# A nanobody against a HicB-like antitoxin, side chain by side chain

The target is a HicB-like antitoxin of toxin-antitoxin system domain-containing protein, from Cyanobacteriota.

Target sequence: MKYSILIQWSEEDKTYIASLPEWGKYAQTHGESYEEALENAKQVLADLVYAYEEMGKPLPQLQNLQTI

Starting nanobody, numbered sequentially rather than by an antibody scheme: EVQLVESGGGLVQPGGSLRLSCAASGRTISDLVLAWYRQAPGKGRELVAGILSKDVILYADSVKGRFTISRDNAKNTLYLQMNSLRPEDTAVYYCAAGEKLRDIDGGPTTNRYPYWGQGTLVTVSS

A model of the two together, with the target as the first chain:
């Protein structure tokens, strides 16, 4: 899969937040390390793809990297 | 091993409400991904609502704003609150569950929800 995962430390929650930006602001999870947050985000991403296909929804467009 | 039993289906007039329940046994539902599917006469099953891994919630566009999926971990029960019911919501509704953690490396997901209930019929008619 080619969707983005953004991992950021949250001082408020004292955890690493993993966001899935193509899927909306509420598509996120967390972990106690970068590795845990990444693994959790990959699980959520796989489930979002499956669920969109089961509902007949088009998958979101990929975010493009900013050009110069 | 998970057993799922749906209840709460019935006949309701358009605009009415029903709450479906799915009692689980054999496993704690907090360890599962959960879904409601429905199958209208002559049609395939479709995903209506889901509580995905890490508690991400999704709805089919046809029910968004009218249906609410929820769970009660103390009762080990999944719910579907259905409001503003329409004749096109007539279907057999199925509770489905699968493992929260799975191998996602590279392959298509072929059976995300291996555990299914028997279904409960919802009829929306005048």

All structures and binding changes here are computational predictions, not measurements.

## The CDR3 arginines and CDR2 position 58

Will Lys100→Leu/Arg102→Ser/Arg112→Lys let the binder engage the target more strongly? No, it is predicted to bind less strongly than the starting design, which stays the template, meaning the best design so far. In the template, both arginines form salt bridges with target Asp47, while Lys100 only grazes target Gln43. The mutant cannot be placed reliably on the target. Disrupted charge pairing is a plausible cause, though the three substitutions cannot be separated here.

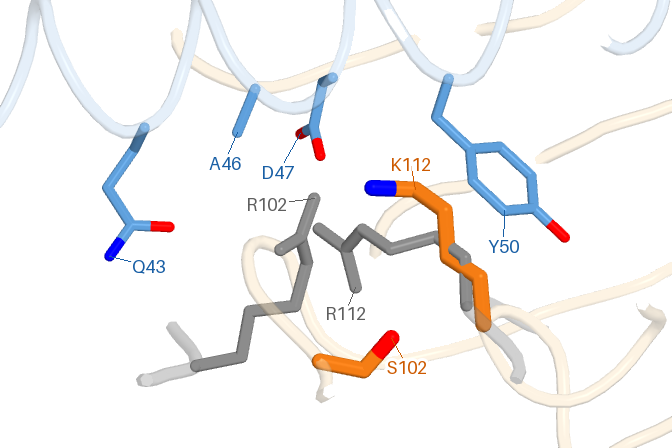
Arg112→Lys and Arg102→Ser laid onto the template's pose, with old side chains in gray, new ones in orange, and target Gln43, Ala46, Asp47 and Tyr50 in blue. These views use one predicted model apiece and draw its polar contacts as dashes; the text goes by what most predictions agree on, which may be fewer bonds.

What would you expect Leu58→Phe to do to binding, if anything? Probably weaken it, according to the model. This CDR2 leucine rests against target Leu48, Ala51, Tyr52 and Met55, a largely hydrophobic patch. Phenylalanine is hydrophobic too, yet gives no dependable pose, which suggests its rigid ring is too bulky for the space.

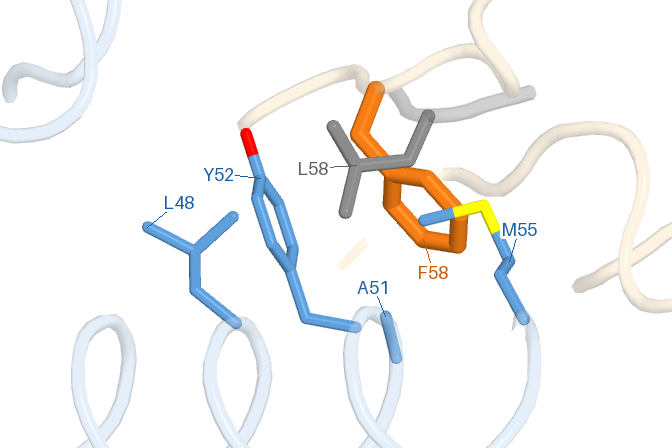
Leu58→Phe beside target Leu48, Ala51, Tyr52 and Met55.

Consider Arg112→Asn. Does it raise, lower or preserve binding? It lowers predicted binding sharply. Arginine pairs with target Asp47 and lies against target Tyr50. Asparagine is short and neutral, so it cannot form that salt bridge and probably covers less of the ring. The mutant's position on the target is left uncertain.

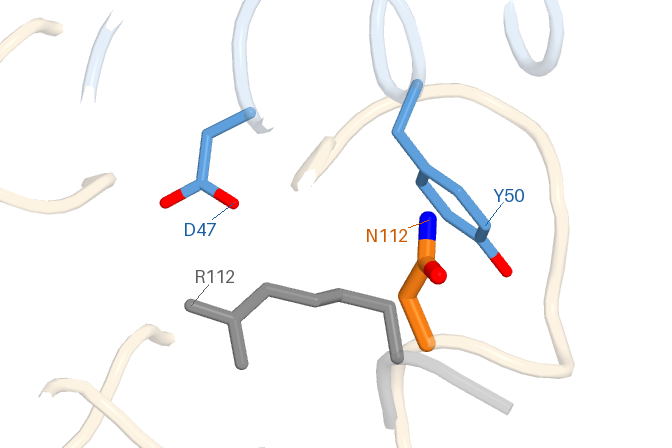
Arg112→Asn laid onto the template's pose, near target Asp47 and Tyr50.

## Positions 101 and 102 in CDR3

Would Leu101→Asp make the binder better? Probably, yes: predicted binding improves, and this mutant becomes the template. Neither residue holds a steady contact with the target. A backbone-to-backbone hydrogen bond appears elsewhere, between the binder's framework Leu47 and target Glu54, but local contacts don't explain the gain. Perhaps the loop prefers a polar residue here.

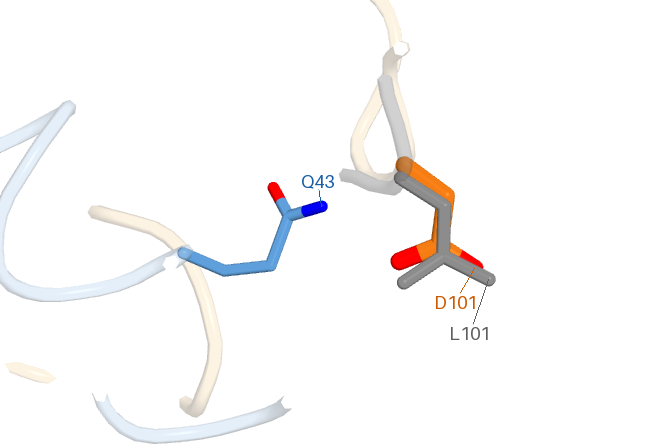
Leu101→Asp, shown with target Gln43.

Does Arg102→Lys compromise binding relative to the template? Yes, the prediction is far worse. Arg102 forms a salt bridge with target Asp47, and its backbone hydrogen-bonds to target Gln43. Lysine keeps the positive charge, yet no convincing pose emerges. Charge alone seems insufficient, and arginine's reach or its flat, hydrogen-bonding guanidinium group may be what matters.

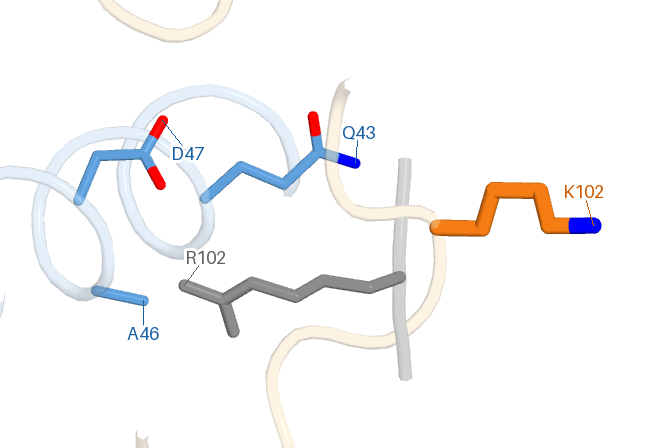
Arg102→Lys near target Gln43, Ala46 and Asp47.

## The target's helix from Leu48 to Met55

With Leu52→Phe/Leu58→Ile/Tyr113→Ile, does the binder become less sticky toward the target? Yes, less sticky in the model. Phe52 trades target Leu48 for Tyr50, Ile58 gives up target Tyr52 and Met55 while picking up Leu48, and Ile113 still meets target Tyr50. Binder Tyr37 gains a hydrogen bond to that tyrosine, but binder Ser53, Lys54 and Thr109 all lose contacts. The interface appears to shift, and no single substitution can take the blame.

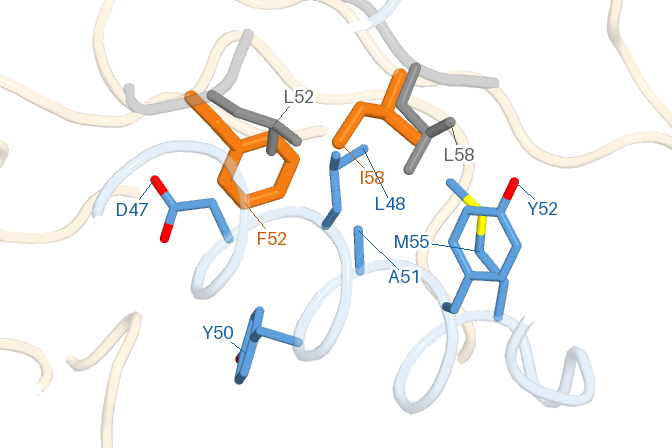
Leu58→Ile and Leu52→Phe against target Asp47, Leu48, Tyr50, Ala51, Tyr52 and Met55.

Will Leu58→Val let the binder engage the target more strongly? Yes, it is predicted to, and Val58 joins the template. Leucine touches target Ala51, Tyr52 and Met55, whereas valine keeps only Met55. Since phenylalanine fares worse here, a reasonable inference is that a compact side chain lets the surrounding interface settle more comfortably.

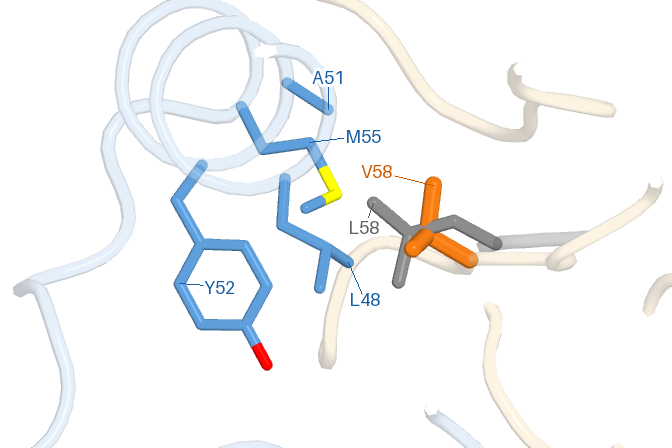
Leu58→Val beside target Leu48, Ala51, Tyr52 and Met55.

What should Tyr113→Val do to the strength of binding? The model expects it to weaken binding. The binder's tyrosine leans on target Tyr50, which the shorter valine hardly reaches. The hydrogen bond from binder Arg102's backbone to target Gln43 also disappears, hinting that the ring helps position the rest of CDR3.

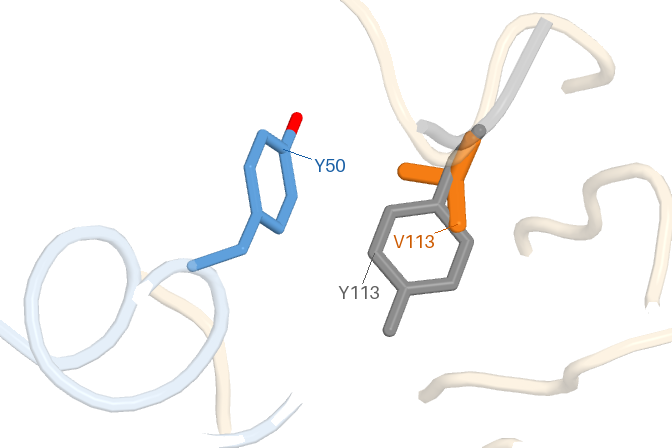
Tyr113→Val next to target Tyr50.

## CDR2 positions 54 and 56, together with CDR3

Consider Lys54→Asn/Ile104→His/Tyr113→His. Does it raise, lower or preserve binding? It lowers computed binding a great deal. Asn54 keeps lysine's packing partners but hydrogen-bonds to target Thr29 instead of Asn40, and His113 stays against target Tyr50. His104 loses isoleucine's hold on target Lys42 and Gln43, and binder Arg102 loses its backbone bond to that glutamine. A loosened CDR3 could explain the drop, though no substitution is isolated.

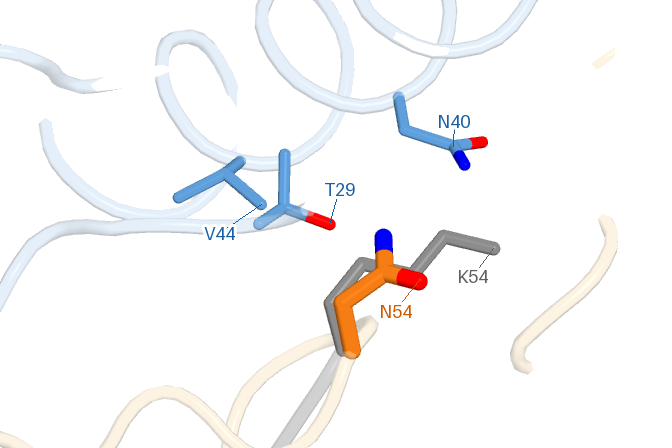
Lys54→Asn near target Thr29, Asn40 and Val44.

Would Val56→Thr/Asn111→Asp/Arg112→Ser make the binder better? Probably not; the prediction looks far worse, with no trustworthy pose. In the template, Val56 sits on target Val44, Asn111 brushes target Tyr50, and Arg112 engages target Asp47 and Tyr50, now with a backbone hydrogen bond to the latter. Losing arginine is the leading suspect, given Arg112→Asn, but the other substitutions may contribute.

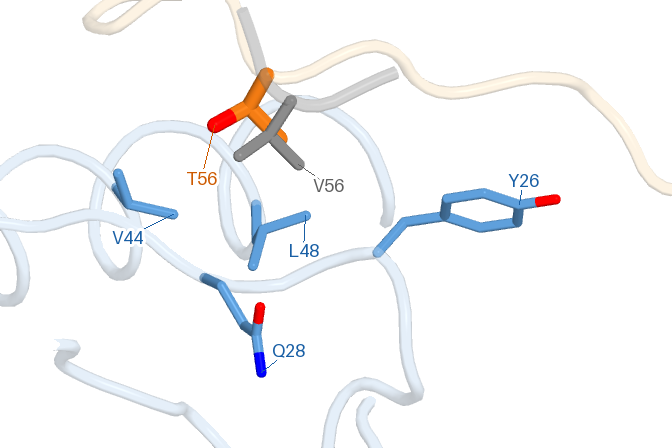
Val56→Thr among target Tyr26, Gln28, Val44 and Leu48.

Does Lys54→Gly/Val56→Ile/Asp101→Ser compromise binding? No, it's a predicted improvement, and all three substitutions enter the template. Gly54 gives up lysine's hydrogen bond to target Asn40 and only skims target Thr29 and Val44. Ile56 keeps target Val44 and adds Ala27, while Ser101 lightly touches target Gln43. Extra hydrophobic packing or a more accommodating CDR2 backbone might help, but the credit belongs to the set.

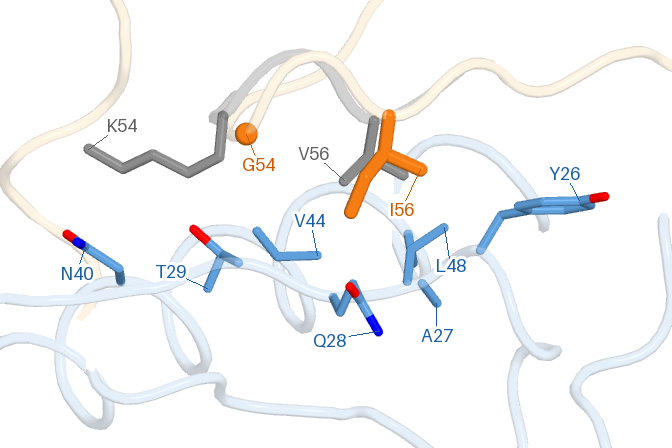
Val56→Ile and Lys54→Gly with target residues including Ala27, Thr29, Asn40 and Val44.

## Around the target's Gln43

With Ile104→Leu, does the binder become less sticky? No, it is modelled as about equally sticky, so the template keeps isoleucine. Both isomers lie against target Lys42 and Gln43, and leucine also reaches target Ala46. This spot seems to accept either hydrophobic shape.

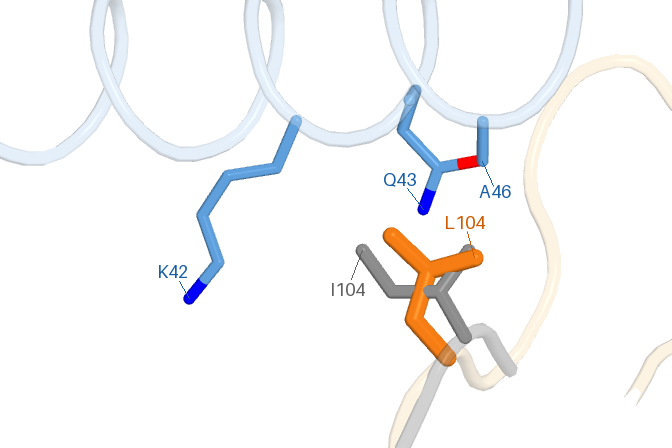
Ile104→Leu beside target Lys42, Gln43 and Ala46.

Will Ser53→Val let the binder engage the target more strongly? No, about as strongly in the prediction, and the template is unchanged. Valine loses serine's side-chain hydrogen bond to target Asp47 but keeps the backbone one, and nestles against target Gln43, Val44 and Asp47. Binder Ile104 also picks up target Ala46. The added packing may offset the lost polar contact.

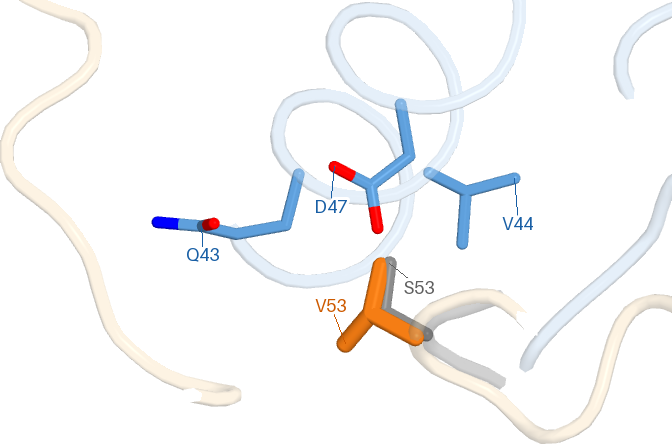
Ser53→Val facing target Gln43, Val44 and Asp47.

## The target's Tyr50 and the loop near Val44

What would you expect from Tyr113→Asn? Probably much weaker binding, the model says. Asparagine makes only glancing contact with target Tyr50, where tyrosine offers a broad ring. Binder Ile104 also slips off target Gln43, and binder Arg112 loses its backbone bond to target Tyr50. As with valine here, the damage seems to spread along CDR3.

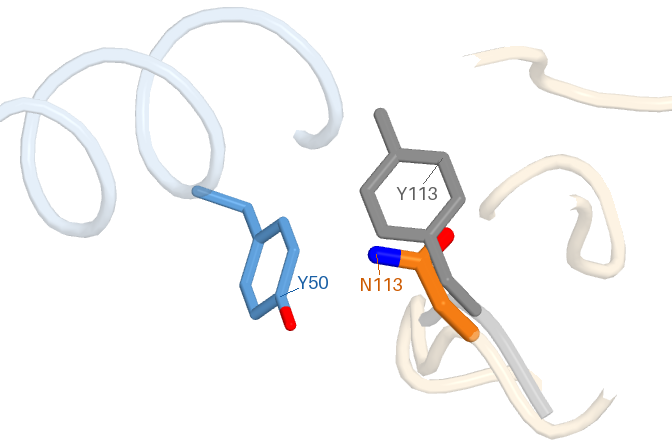
Tyr113→Asn next to target Tyr50.

Consider Ile56→Tyr. Does it raise, lower or preserve binding? It lowers predicted binding steeply. Isoleucine contacts target Ala27 and Val44. Tyrosine leaves Val44, lies against target Tyr26, Ala27 and Leu48, and hydrogen-bonds to the backbone of target Trp23. Meanwhile, binder Arg112 loses its backbone bond to target Tyr50. Despite its new partners, the large ring may push the binder out of its preferred seat.

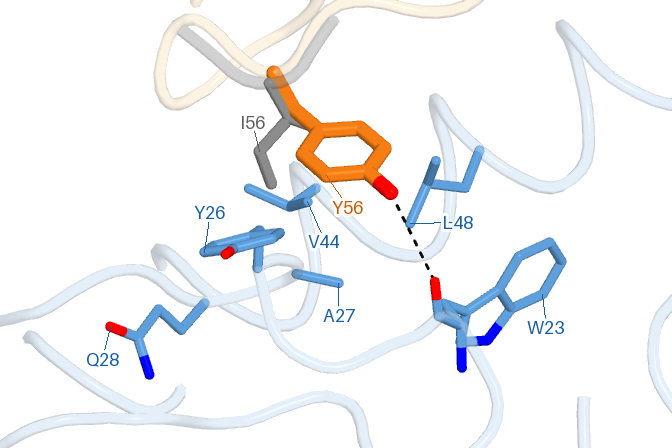
Ile56→Tyr among target Trp23, Tyr26, Ala27, Gln28, Val44 and Leu48.

## On and around the target's Asp47

Would Arg112→Tyr make the binder better? Probably not; it looks far worse in the model. Tyrosine fits against target Ala46, Asp47 and Tyr50, but the salt bridge to Asp47 and the backbone bond to Tyr50 are gone. Binder Thr109 also loses touch with target Tyr50. Aromatic packing is apparently a poor replacement for arginine beside this carboxylate.

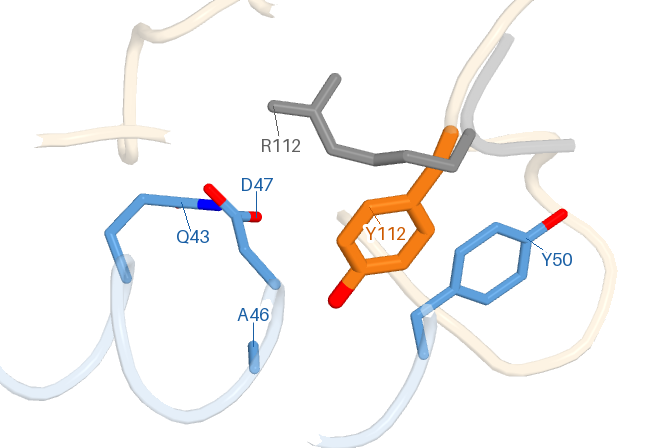
Arg112→Tyr near target Gln43, Ala46, Asp47 and Tyr50.

Does Ser53→Tyr compromise binding relative to the template? No, computed binding improves, and Tyr53 is carried forward. Like valine, tyrosine gives up the side-chain bond to target Asp47, keeps the backbone one and covers target Gln43 and Val44. It also extends to target Asn40, packing against it and forming a hydrogen bond. That reach may be what valine lacks, though a new salt bridge between binder Asp105 and target Lys42 could also contribute.

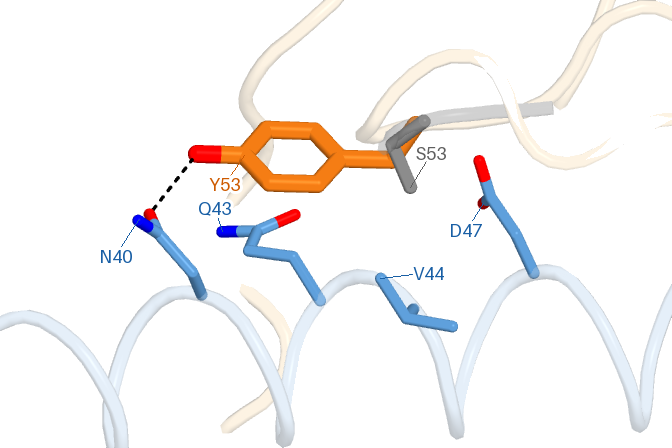
Ser53→Tyr facing target Asn40, Gln43, Val44 and Asp47.

## CDR3 beside the target's Tyr50, and the CDR2 tip

With Asn111→Asp, does the binder become less sticky? No, it is predicted to be about equally sticky, and asparagine stays. Asn111 scarcely meets target Tyr50, and aspartate has no lasting target contact. Binder Thr109 comes away from that tyrosine at little apparent cost. This supports the idea that Asn111→Asp is not the main problem in Val56→Thr/Asn111→Asp/Arg112→Ser.

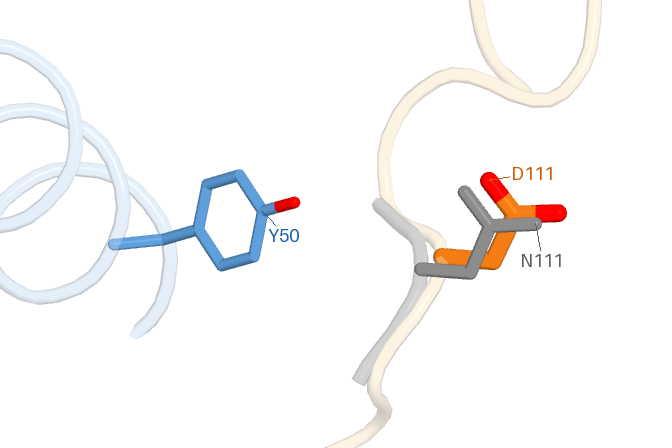
Asn111→Asp, shown with target Tyr50.

Will Tyr53→Gln/Ile56→Val/Thr109→Val let the binder engage the target more strongly? No, less strongly by the model's estimate. Val56 contacts target Ala27 and Val44, and Val109 retains target Tyr50. Gln53 stays on target Gln43 and Val44 but loses Asn40, and the salt bridge from binder Asp105 to target Lys42 disappears. Undoing tyrosine's gains is a plausible explanation, though the two valines cannot be ruled out.

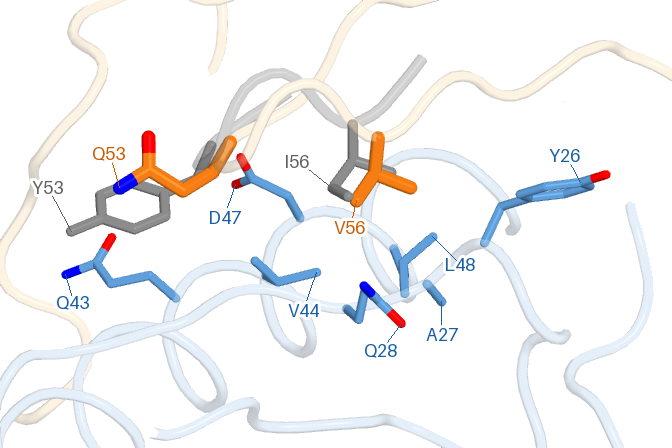
Tyr53→Gln and Ile56→Val with target residues including Ala27, Gln43, Val44 and Asp47.

## The whole interface

The top-ranked design in the series carries Ser53→Tyr/Lys54→Gly/Val56→Ile/Leu58→Val/Leu101→Ser relative to the start. Its predicted binding is far better than the starting design's, and its interface is modelled with confidence.

Its sequence: EVQLVESGGGLVQPGGSLRLSCAASGRTISDLVLAWYRQAPGKGRELVAGILYGDIIVYADSVKGRFTISRDNAKNTLYLQMNSLRPEDTAVYYCAAGEKSRDIDGGPTTNRYPYWGQGTLVTVSS

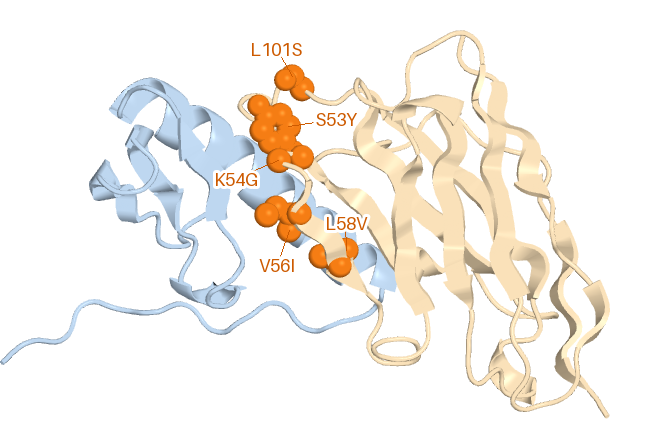
The whole final complex, with the target in pale blue, the binder in pale orange and the side chains that differ from the start as orange spheres.

The predictions favor a binder that grips the target's helix around Asp47 and Tyr50. That means arginine at binder positions 102 and 112, both paired with target Asp47, and tyrosine at 113 against target Tyr50. Binder position 104 suits isoleucine or leucine against target Lys42 and Gln43, while 111 tolerates asparagine or aspartate. Position 101 seems to prefer a small polar residue to leucine, although it hardly meets the target.

In CDR2, the favored size depends on the position: a tyrosine at 53 that reaches target Asn40, a medium aliphatic side chain at 56 on target Val44, and a compact valine at 58 on target Met55. Glycine at 54 is supported only as part of a combination. Binder Leu52 lies on the helix too, and framework Tyr37, Leu47, Ala60 and Asp61 contact the target around Glu54, Met55 and Lys57, but none of these is tested alone.

The predictions argue against replacing either arginine, even with lysine at 102, against shrinking Tyr113, and against aromatic rings at 56 or 58. They favor side chains that fit the available space while leaving CDR3's hold on target Asp47 and Tyr50 intact.